How does a small protein hold on to a surface where oily side chains lie right beside charged ones? Nonpolar groups gain from being covered, while charges pay for losing water unless they find a partner. That is the problem posed by a largely helical site on the head-tail connector protein from Anaerotignum.

Target sequence, which may be one domain of the protein: MKVSEITVKDCLEYCRAEADAETERFLQNALAAAKSYIKSRNAIDDAYMDDHEDLSIVVYILVADMYDNRSMTVTNGKENPTATTILKLHDKNFL

Starting design, an 89-residue minibinder: SEEKLKRIIKEIQETFEEFEREWEEIKKIEDESIARIGRRRLLTAMVNLLLEILAVAIDAGSPPPLEELGKKLMRLTREVIEYVKRKSS

A model of the two together, with the target as the first chain:
Amino acid sequence: MKVSEITVKDCLEYCRAEADAETERFLQNALAAAKSYIKSRNAIDDAYMDDHEDLSIVVYILVADMYDNRSMTVTNGKENPTATTILKLHDKNFL
Amino acid sequence: SEEKLKRIIKEIQETFEEFEREWEEIKKIEDESIARIGRRRLLTAMVNLLLEILAVAIDAGSPPPLEELGKKLMRLTREVIEYVKRKSS
């Protein structure tokens, strides 16, 4: 499945979340944030992501992380704080 | 340079091996609430390493050792996901 084909319904199913307006709005924002994060971190665009369908699993994992931590302050258009912390730790240890 | 790339690949391999060991330890955890936190953290860490492998491949190319590490890491990531799905059924 291409990254651009991932829907909020797909994210609901992956997260085993209930389909209600609040959750769907959260997942829509989380999906957009996950894509933006990947593009910014790797300096790639949507076309590149669709050519690398394995990135869909990366998107799902990031969305699920945000969903699991939704009671922990999540801001629209920003990385989940937990994901950011882990990435900073790996960036320091990865040359 | 080729020497710098070899060092980066070695560090990626060492991190991957740490993830393998962490996964084996997480599977032994009997307290599901603790195990679930461990699995979630490992998945996020593995995704971070996948994105680093991609960044290295874009910048410096993907020689066979790096390509193989990417495949191994993807397989481990999928294994953890399938395990989580079984636990949630």

The binder's second and third helices make most of the interface, meeting the target's nonpolar Ile57, Val58 and Ile61 and its charged Arg16, Arg41, Asp54 and Asp68. All structures and binding outcomes here are computer predictions, not measurements. Each step makes its substitutions in the binder, beginning from the best design so far, and is compared with that design.

Q: Phenylalanine 19, in the first helix, has no consistent contact with the target. What follows from changing it to tryptophan?

A: The substitution is predicted to be very harmful, and no reliable bound arrangement emerges. Interface contacts do not explain this; perhaps the larger ring disturbs the binder's own packing.

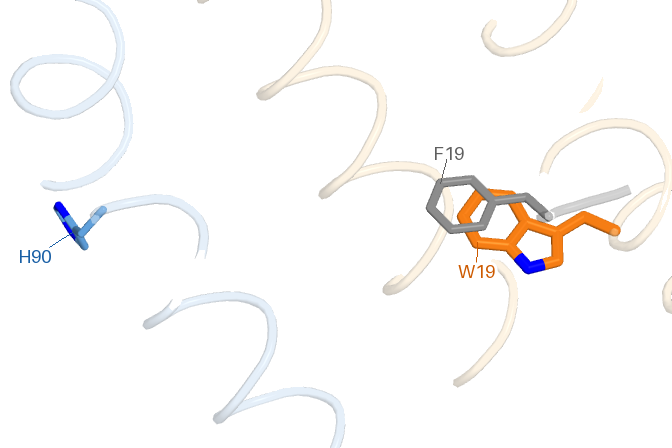
Phenylalanine 19 to tryptophan, with the old side chain in gray, the new one in orange and target His90 in blue. Each close-up shows one of several predicted models, with close polar atoms joined by dashes; the text goes by what most predictions agree on, which may be fewer bonds.

Q: Threonine 77, in the third helix, only grazes target Ile57 and Ile61. How does tryptophan fare there?

A: It is computed to be strongly unfavorable. The binder can no longer be placed with confidence, possibly because the gap is too narrow for an indole ring.

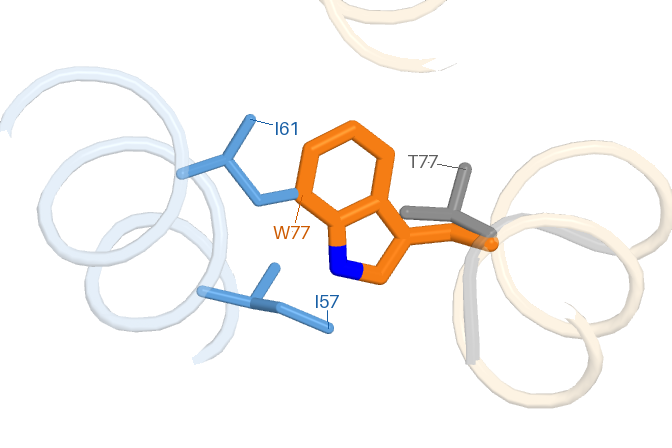
Threonine 77 to tryptophan, overlaid on the earlier pose, with target Ile57 and Ile61.

Q: What about glutamate 52 to tryptophan together with arginine 78 to valine? In the second helix, Glu52 forms a salt bridge with target Arg41 and touches Phe94. In the third, Arg78 pairs with target Asp54 and rests against Ile57.

A: This step is predicted to be very harmful, leaving the bound geometry uncertain. Removing both charged partners is a plausible cause, though neither substitution can be blamed alone.

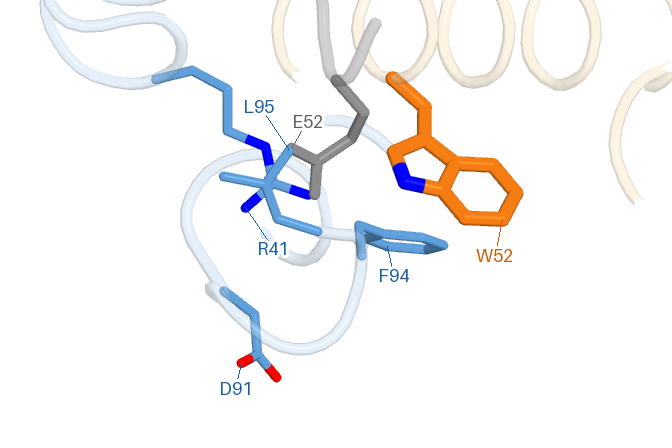
Glutamate 52 to tryptophan, with target Arg41, Asp91, Phe94 and Leu95.

Q: In the second helix, Arg40 pairs with target Asp68, and Val47 covers target Val58, Ile61 and Leu62. What comes of arginine 40 to tyrosine plus valine 47 to arginine?

A: The pair is computed to be highly unfavorable, and gives no dependable complex. It removes a salt bridge and brings a charge to a nonpolar patch, and either could be costly.

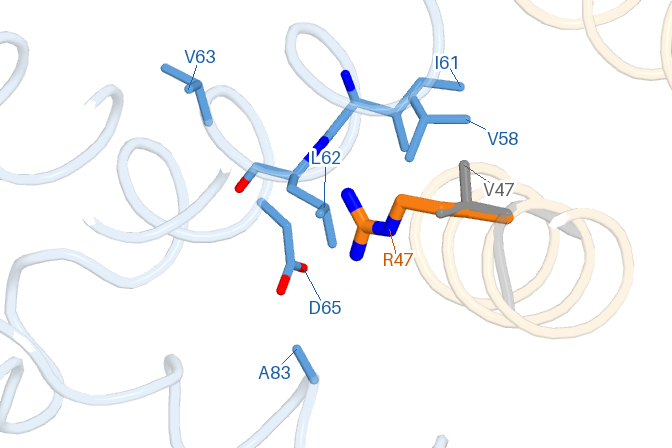
Valine 47 to arginine, overlaid on the earlier pose, with target Val58, Ile61, Leu62 and Asp65.

Q: Leucine 51, in the second helix, nestles among target Tyr37, Ile38, Arg41 and Val58, while its backbone hydrogen-bonds to Asn42. What if it becomes tryptophan?

A: This is predicted to be severely harmful. No clear binding position remains, which suggests that the space around leucine cannot take so large a ring.

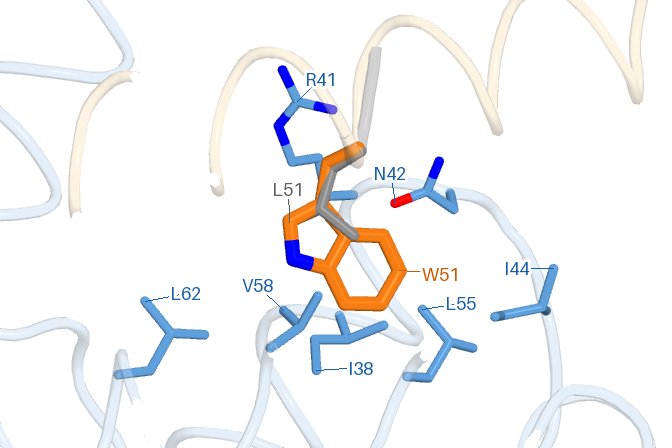
Leucine 51 to tryptophan, overlaid on the earlier pose, with target Ile38, Arg41, Asn42 and Val58.

Q: One turn along, Leu54 lies against target Asn42, Tyr48 and Leu55. What does leucine 54 to alanine do?

A: It is computed to be strongly unfavorable, and the binder's placement becomes uncertain. A methyl group probably cannot reach the surface that leucine covers.

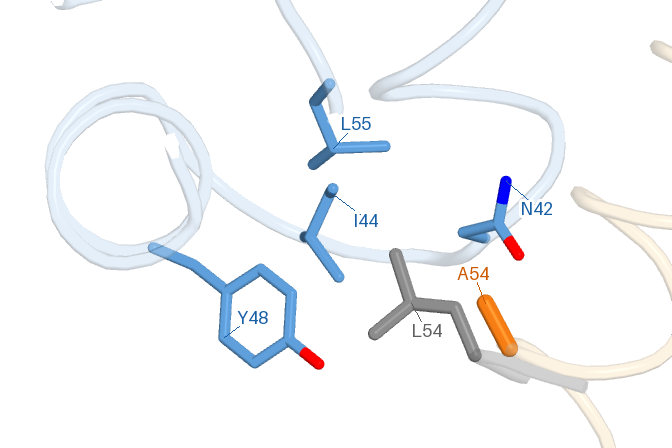
Leucine 54 to alanine, with target Asn42, Ile44, Tyr48 and Leu55.

Q: The starting design is still the best design so far, with its Glu52 meeting target Arg41 and Phe94. How does glutamate 52 to aspartate compare?

A: It is computed to be strongly favorable and is carried forward. Asp52 keeps the salt bridge to target Arg41 but gives up the packing against Phe94, and binder Ser88 gains a hydrogen bond to target Arg16. The shorter side chain may hold the same charge with less flexibility, or let the helices settle more comfortably.

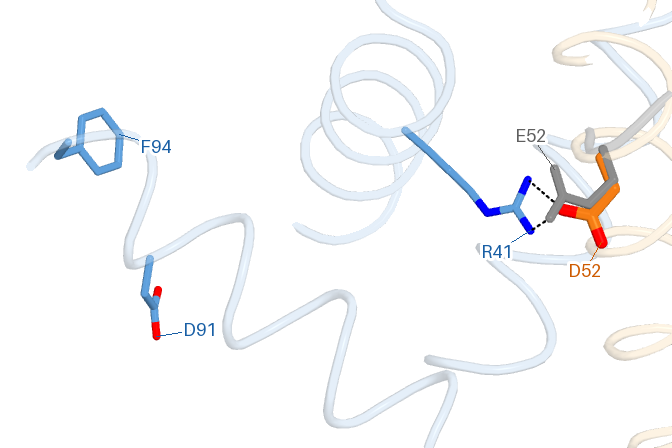
Glutamate 52 to aspartate, with target Arg41, Asp91 and Phe94.

Q: Binder Leu51 now touches target Tyr37, Ile38, Arg41, Asn42 and Val58, while Arg78 meets target Asp54 and Ile57. What happens with leucine 51 to tyrosine and arginine 78 to asparagine?

A: Together they are predicted to be very harmful, with no trustworthy pose to inspect. Crowding at 51, loss of charge at 78, or both may be responsible.

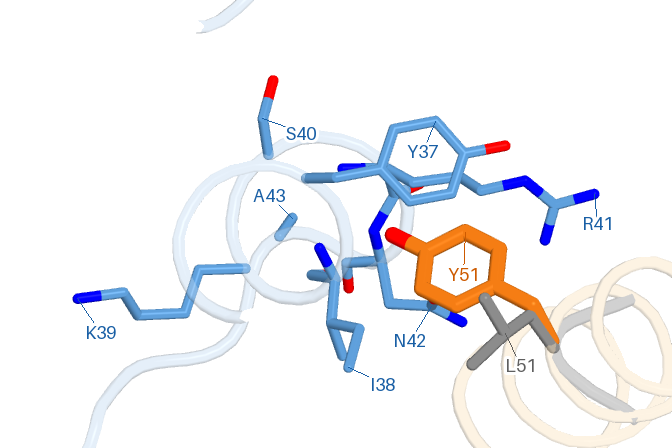
Leucine 51 to tyrosine, overlaid on the earlier pose, with target Tyr37, Ile38, Arg41 and Asn42.

Q: Leucine 50, in the second helix, lightly brushes target Val58. What is the effect of changing it to glycine?

A: The effect is computed to be highly unfavorable. Gly50 makes no lasting target contact, the binder shifts, and its Ser88 loses the hydrogen bond to target Arg16. Glycine may weaken the helix and leave a hole in the nearby packing.

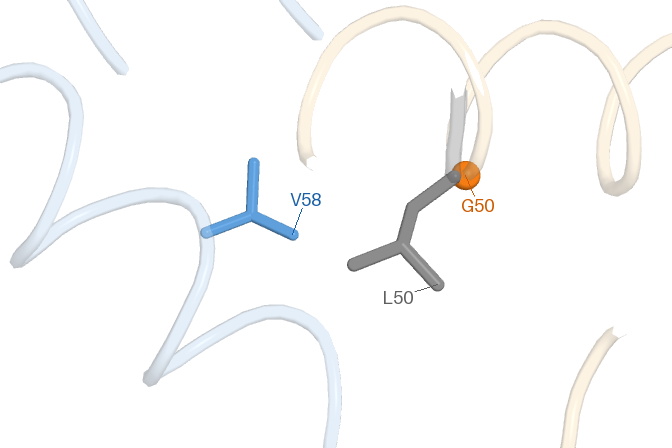
Leucine 50 to glycine, with target Val58.

Q: Valine 84, in the third helix, has no regular partner on the target. What if it becomes aspartate?

A: The substitution is predicted to be helpful and joins Asp52 in the best design so far. Asp84 forms a salt bridge with target Arg16, so the gain likely comes from offering that loop residue an opposite charge.

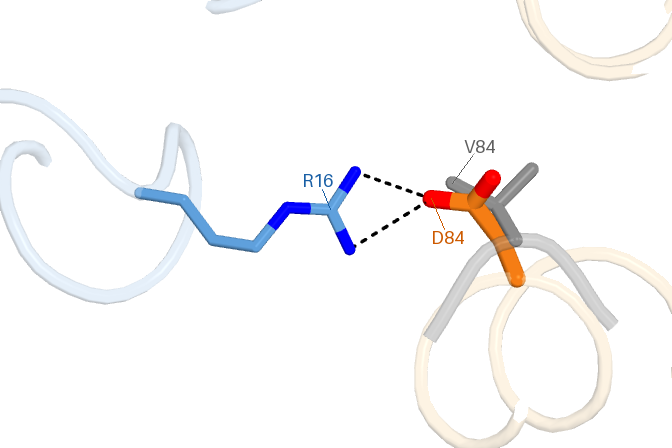
Valine 84 to aspartate, with target Arg16.

Q: Returning to the light contact with target Val58, how does leucine 50 to isoleucine fare?

A: It is predicted to be harmless but no real gain, so leucine stays. Ile50 sits more fully against target Val58. Alongside the glycine result, this suggests that nonpolar bulk matters here more than exact shape.

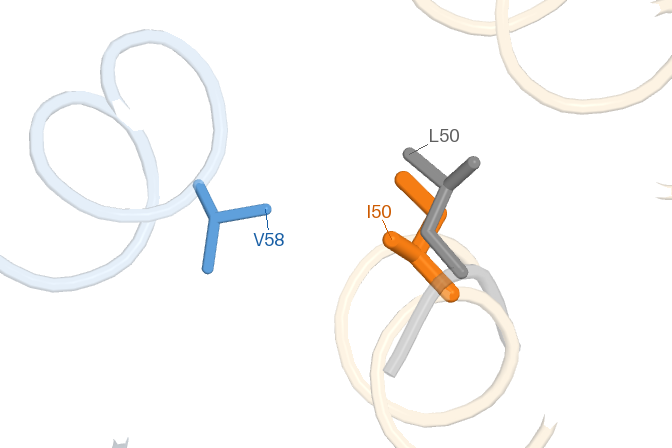
Leucine 50 to isoleucine, with target Val58.

Q: Binder Leu54 currently meets target Asn42 and Tyr48, and Arg78 meets target Asp54 and Ile57. What about leucine 54 to threonine with arginine 78 to tyrosine?

A: This step is computed to be strongly unfavorable. Thr54 retains only target Tyr48, and Tyr78 retains target Ile57 without the salt bridge, although binder Leu51 gains packing against target Asn42. Reduced coverage and the missing charge pair may both contribute.

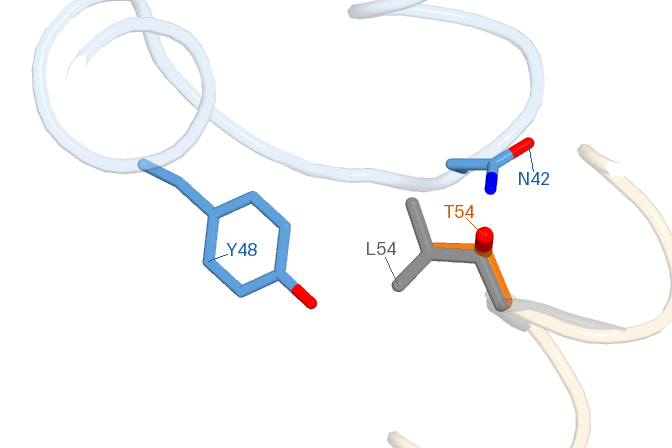
Leucine 54 to threonine, with the old binder overlaid on the new pose beside target Asn42 and Tyr48.

Q: In the second helix, Val47 touches target Val58 and Ile61, while Asp59 makes no sustained contact. What results from valine 47 to alanine plus aspartate 59 to lysine?

A: The combination is computed to be favorable, and both substitutions are kept. Ala47 touches target Ile61, binder Leu50 now rests on target Val58, and Lys59 has no steady partner. Alanine may favor the helix or a closer fit, and lysine may improve the charge balance, but their contributions cannot be separated.

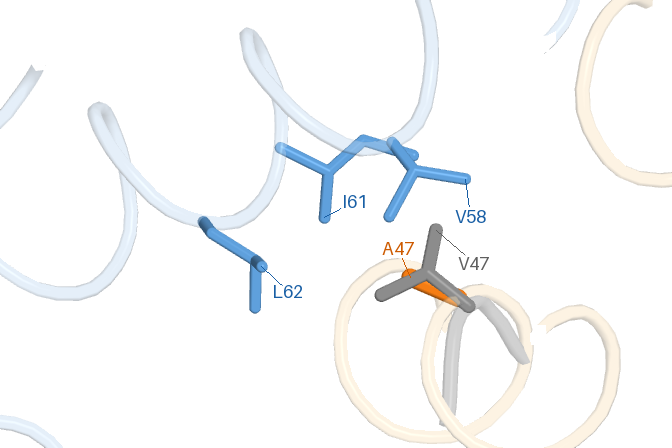
Valine 47 to alanine, with target Val58, Ile61 and Leu62.

Q: Leu43 in the second helix contacts target Ile61, and Ser88 in the third contacts target Arg16. How do leucine 43 to isoleucine and serine 88 to glutamine perform?

A: They are predicted to be neutral overall and are not kept. Both retain their partners, Gln88 adds a backbone hydrogen bond to target Arg16, and binder Met74 and Lys85 reach target Ile57 and Tyr14, respectively. However, binder Asn48 loses a hydrogen bond to target Arg41, and Leu50 loses its packing on target Val58. Gains and losses may cancel.

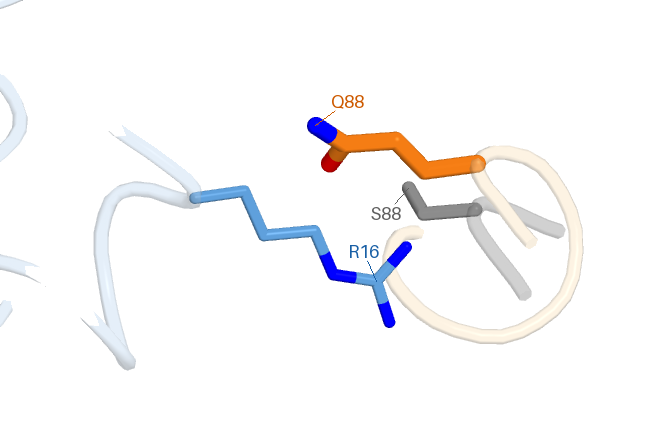
Serine 88 to glutamine, with target Arg16.

Q: Serine 89, at the binder's tail, just skims target Arg16. What does changing it to asparagine do?

A: It is computed to make little difference, and serine stays. The binder shifts, but Asn89 still only skims that arginine, probably because the chain end is loosely held.

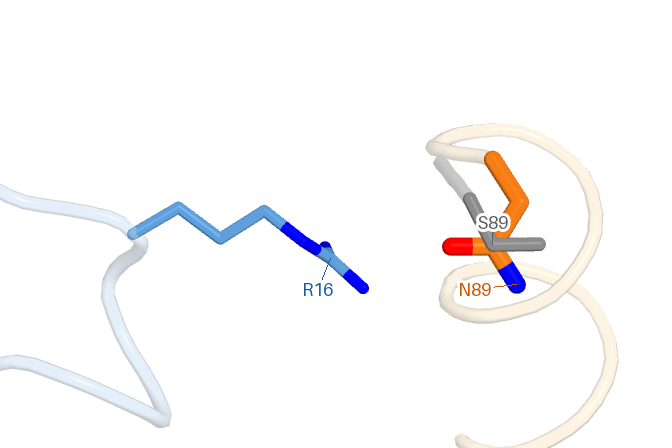
Serine 89 to asparagine, with target Arg16.

Q: Asparagine 48, in the second helix, hydrogen-bonds to target Tyr37 and Arg41 and also leans on the latter. What if it becomes methionine?

A: The substitution is predicted to be harmless, without enough benefit to be adopted. Met48 lies against target Tyr37 in a shifted pose, so nonpolar contact may compensate for the lost hydrogen bonds.

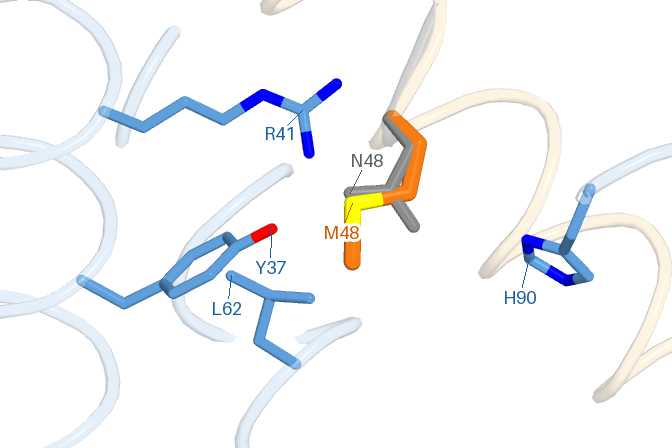
Asparagine 48 to methionine, with the old binder overlaid on the new pose beside target Tyr37, Arg41, Leu62 and His90.

Q: Binder Leu54 now contacts target Asn42, Tyr48 and Leu55. How does leucine 54 to isoleucine compare?

A: It is computed to be unfavorable, so leucine remains. Ile54 keeps target Tyr48 and Leu55 but loses Asn42. Binder Ala47 and Leu51 gain packing, while Thr44 loses packing on target Asp65 and Asn48 loses a hydrogen bond to target Arg41. As the alanine and threonine variants also suggest, leucine's reach and shape seem to suit this spot.

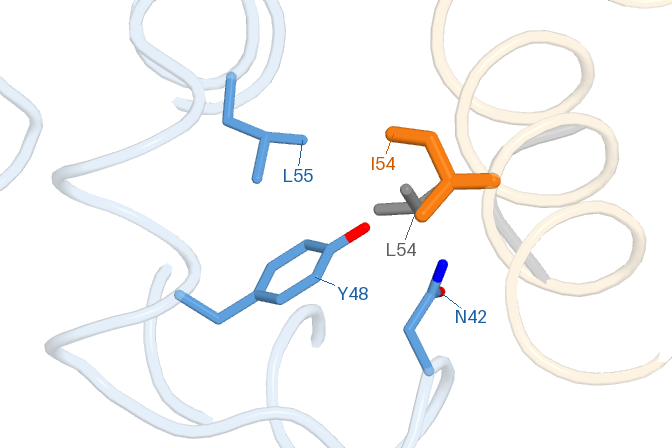
Leucine 54 to isoleucine, with the old binder overlaid on the new pose beside target Asn42, Tyr48 and Leu55.

Q: Binder Asp52 pairs with target Arg41, and Ile81, in the third helix, grazes target Tyr14, Ile57 and Ile61. What follows from aspartate 52 to proline with isoleucine 81 to phenylalanine?

A: The step is predicted to be harmful and is set aside. Phe81 lies against target Tyr14, Ile57 and Tyr60, and binder Arg40 and Met74 gain contacts. But Pro52 scarcely reaches target Arg41, and binder Asn48 loses its hydrogen bonds to target Tyr37 and Arg41. Those losses, perhaps with helix strain from proline, may outweigh the added packing.

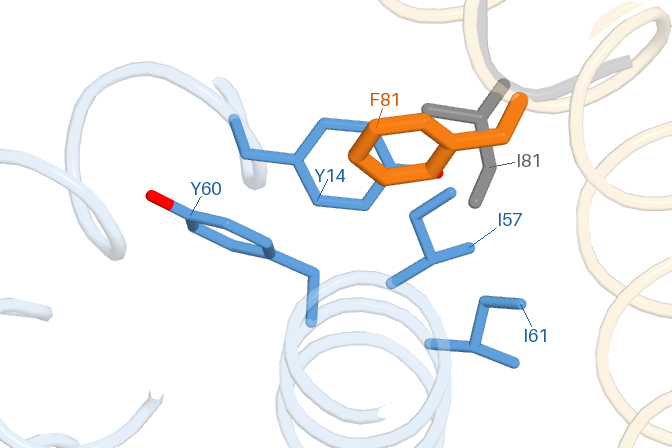
Isoleucine 81 to phenylalanine, with the old binder overlaid on the new pose beside target Tyr14, Ile57, Tyr60 and Ile61.

The best design overall carries valine 47 to alanine, glutamate 52 to aspartate, aspartate 59 to lysine and valine 84 to aspartate. It is computed to be far more favorable than the start, and its interface is predicted with confidence.

Final sequence: SEEKLKRIIKEIQETFEEFEREWEEIKKIEDESIARIGRRRLLTAMANLLLDILAVAIKAGSPPPLEELGKKLMRLTREVIEYDKRKSS

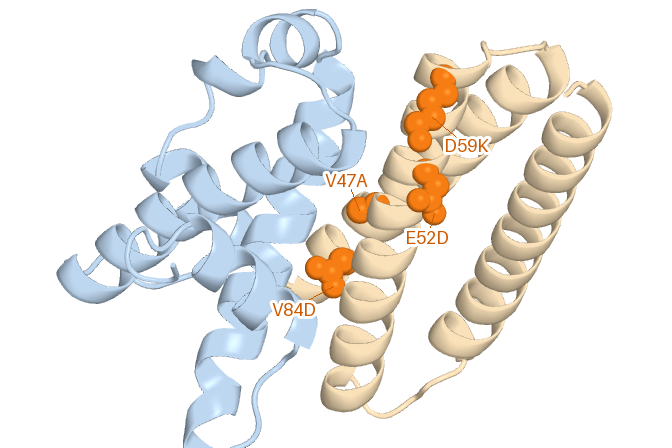
The final complex, with the target in pale blue, the binder in pale orange and side chains that differ from the start as orange spheres.

For this target, the predictions favor a nonpolar center of carefully sized side chains on the binder's second helix. Leu51 fits among target Tyr37, Ile38, Arg41 and Val58, and Leu54 covers target Asn42, Tyr48 and Leu55. Position 50 takes leucine or isoleucine beside target Val58. Binder Leu43 and Ala47 cover target Ile61, though alanine is only assessed together with Lys59.

Around that center, they favor complementary charges. The clearest preference is for aspartate over glutamate at 52, facing target Arg41. Aspartate at 84, near target Arg16, is also favored, although its salt bridge is not among the final design's steady contacts. Binder Arg40 and Arg78 pair with target Asp68 and Asp54, and seem worth keeping, but are only ever replaced alongside another substitution. Binder Thr44 hydrogen-bonds to target Asp65, while position 48 accepts either asparagine or methionine.

The predictions argue against tryptophan at binder positions 19, 51 and 77, glycine at 50, and smaller or beta-branched side chains at 54. With less certainty, because the evidence comes from paired substitutions, they also discourage arginine at 47, tyrosine at 51 and removing the charge at 52 or 78.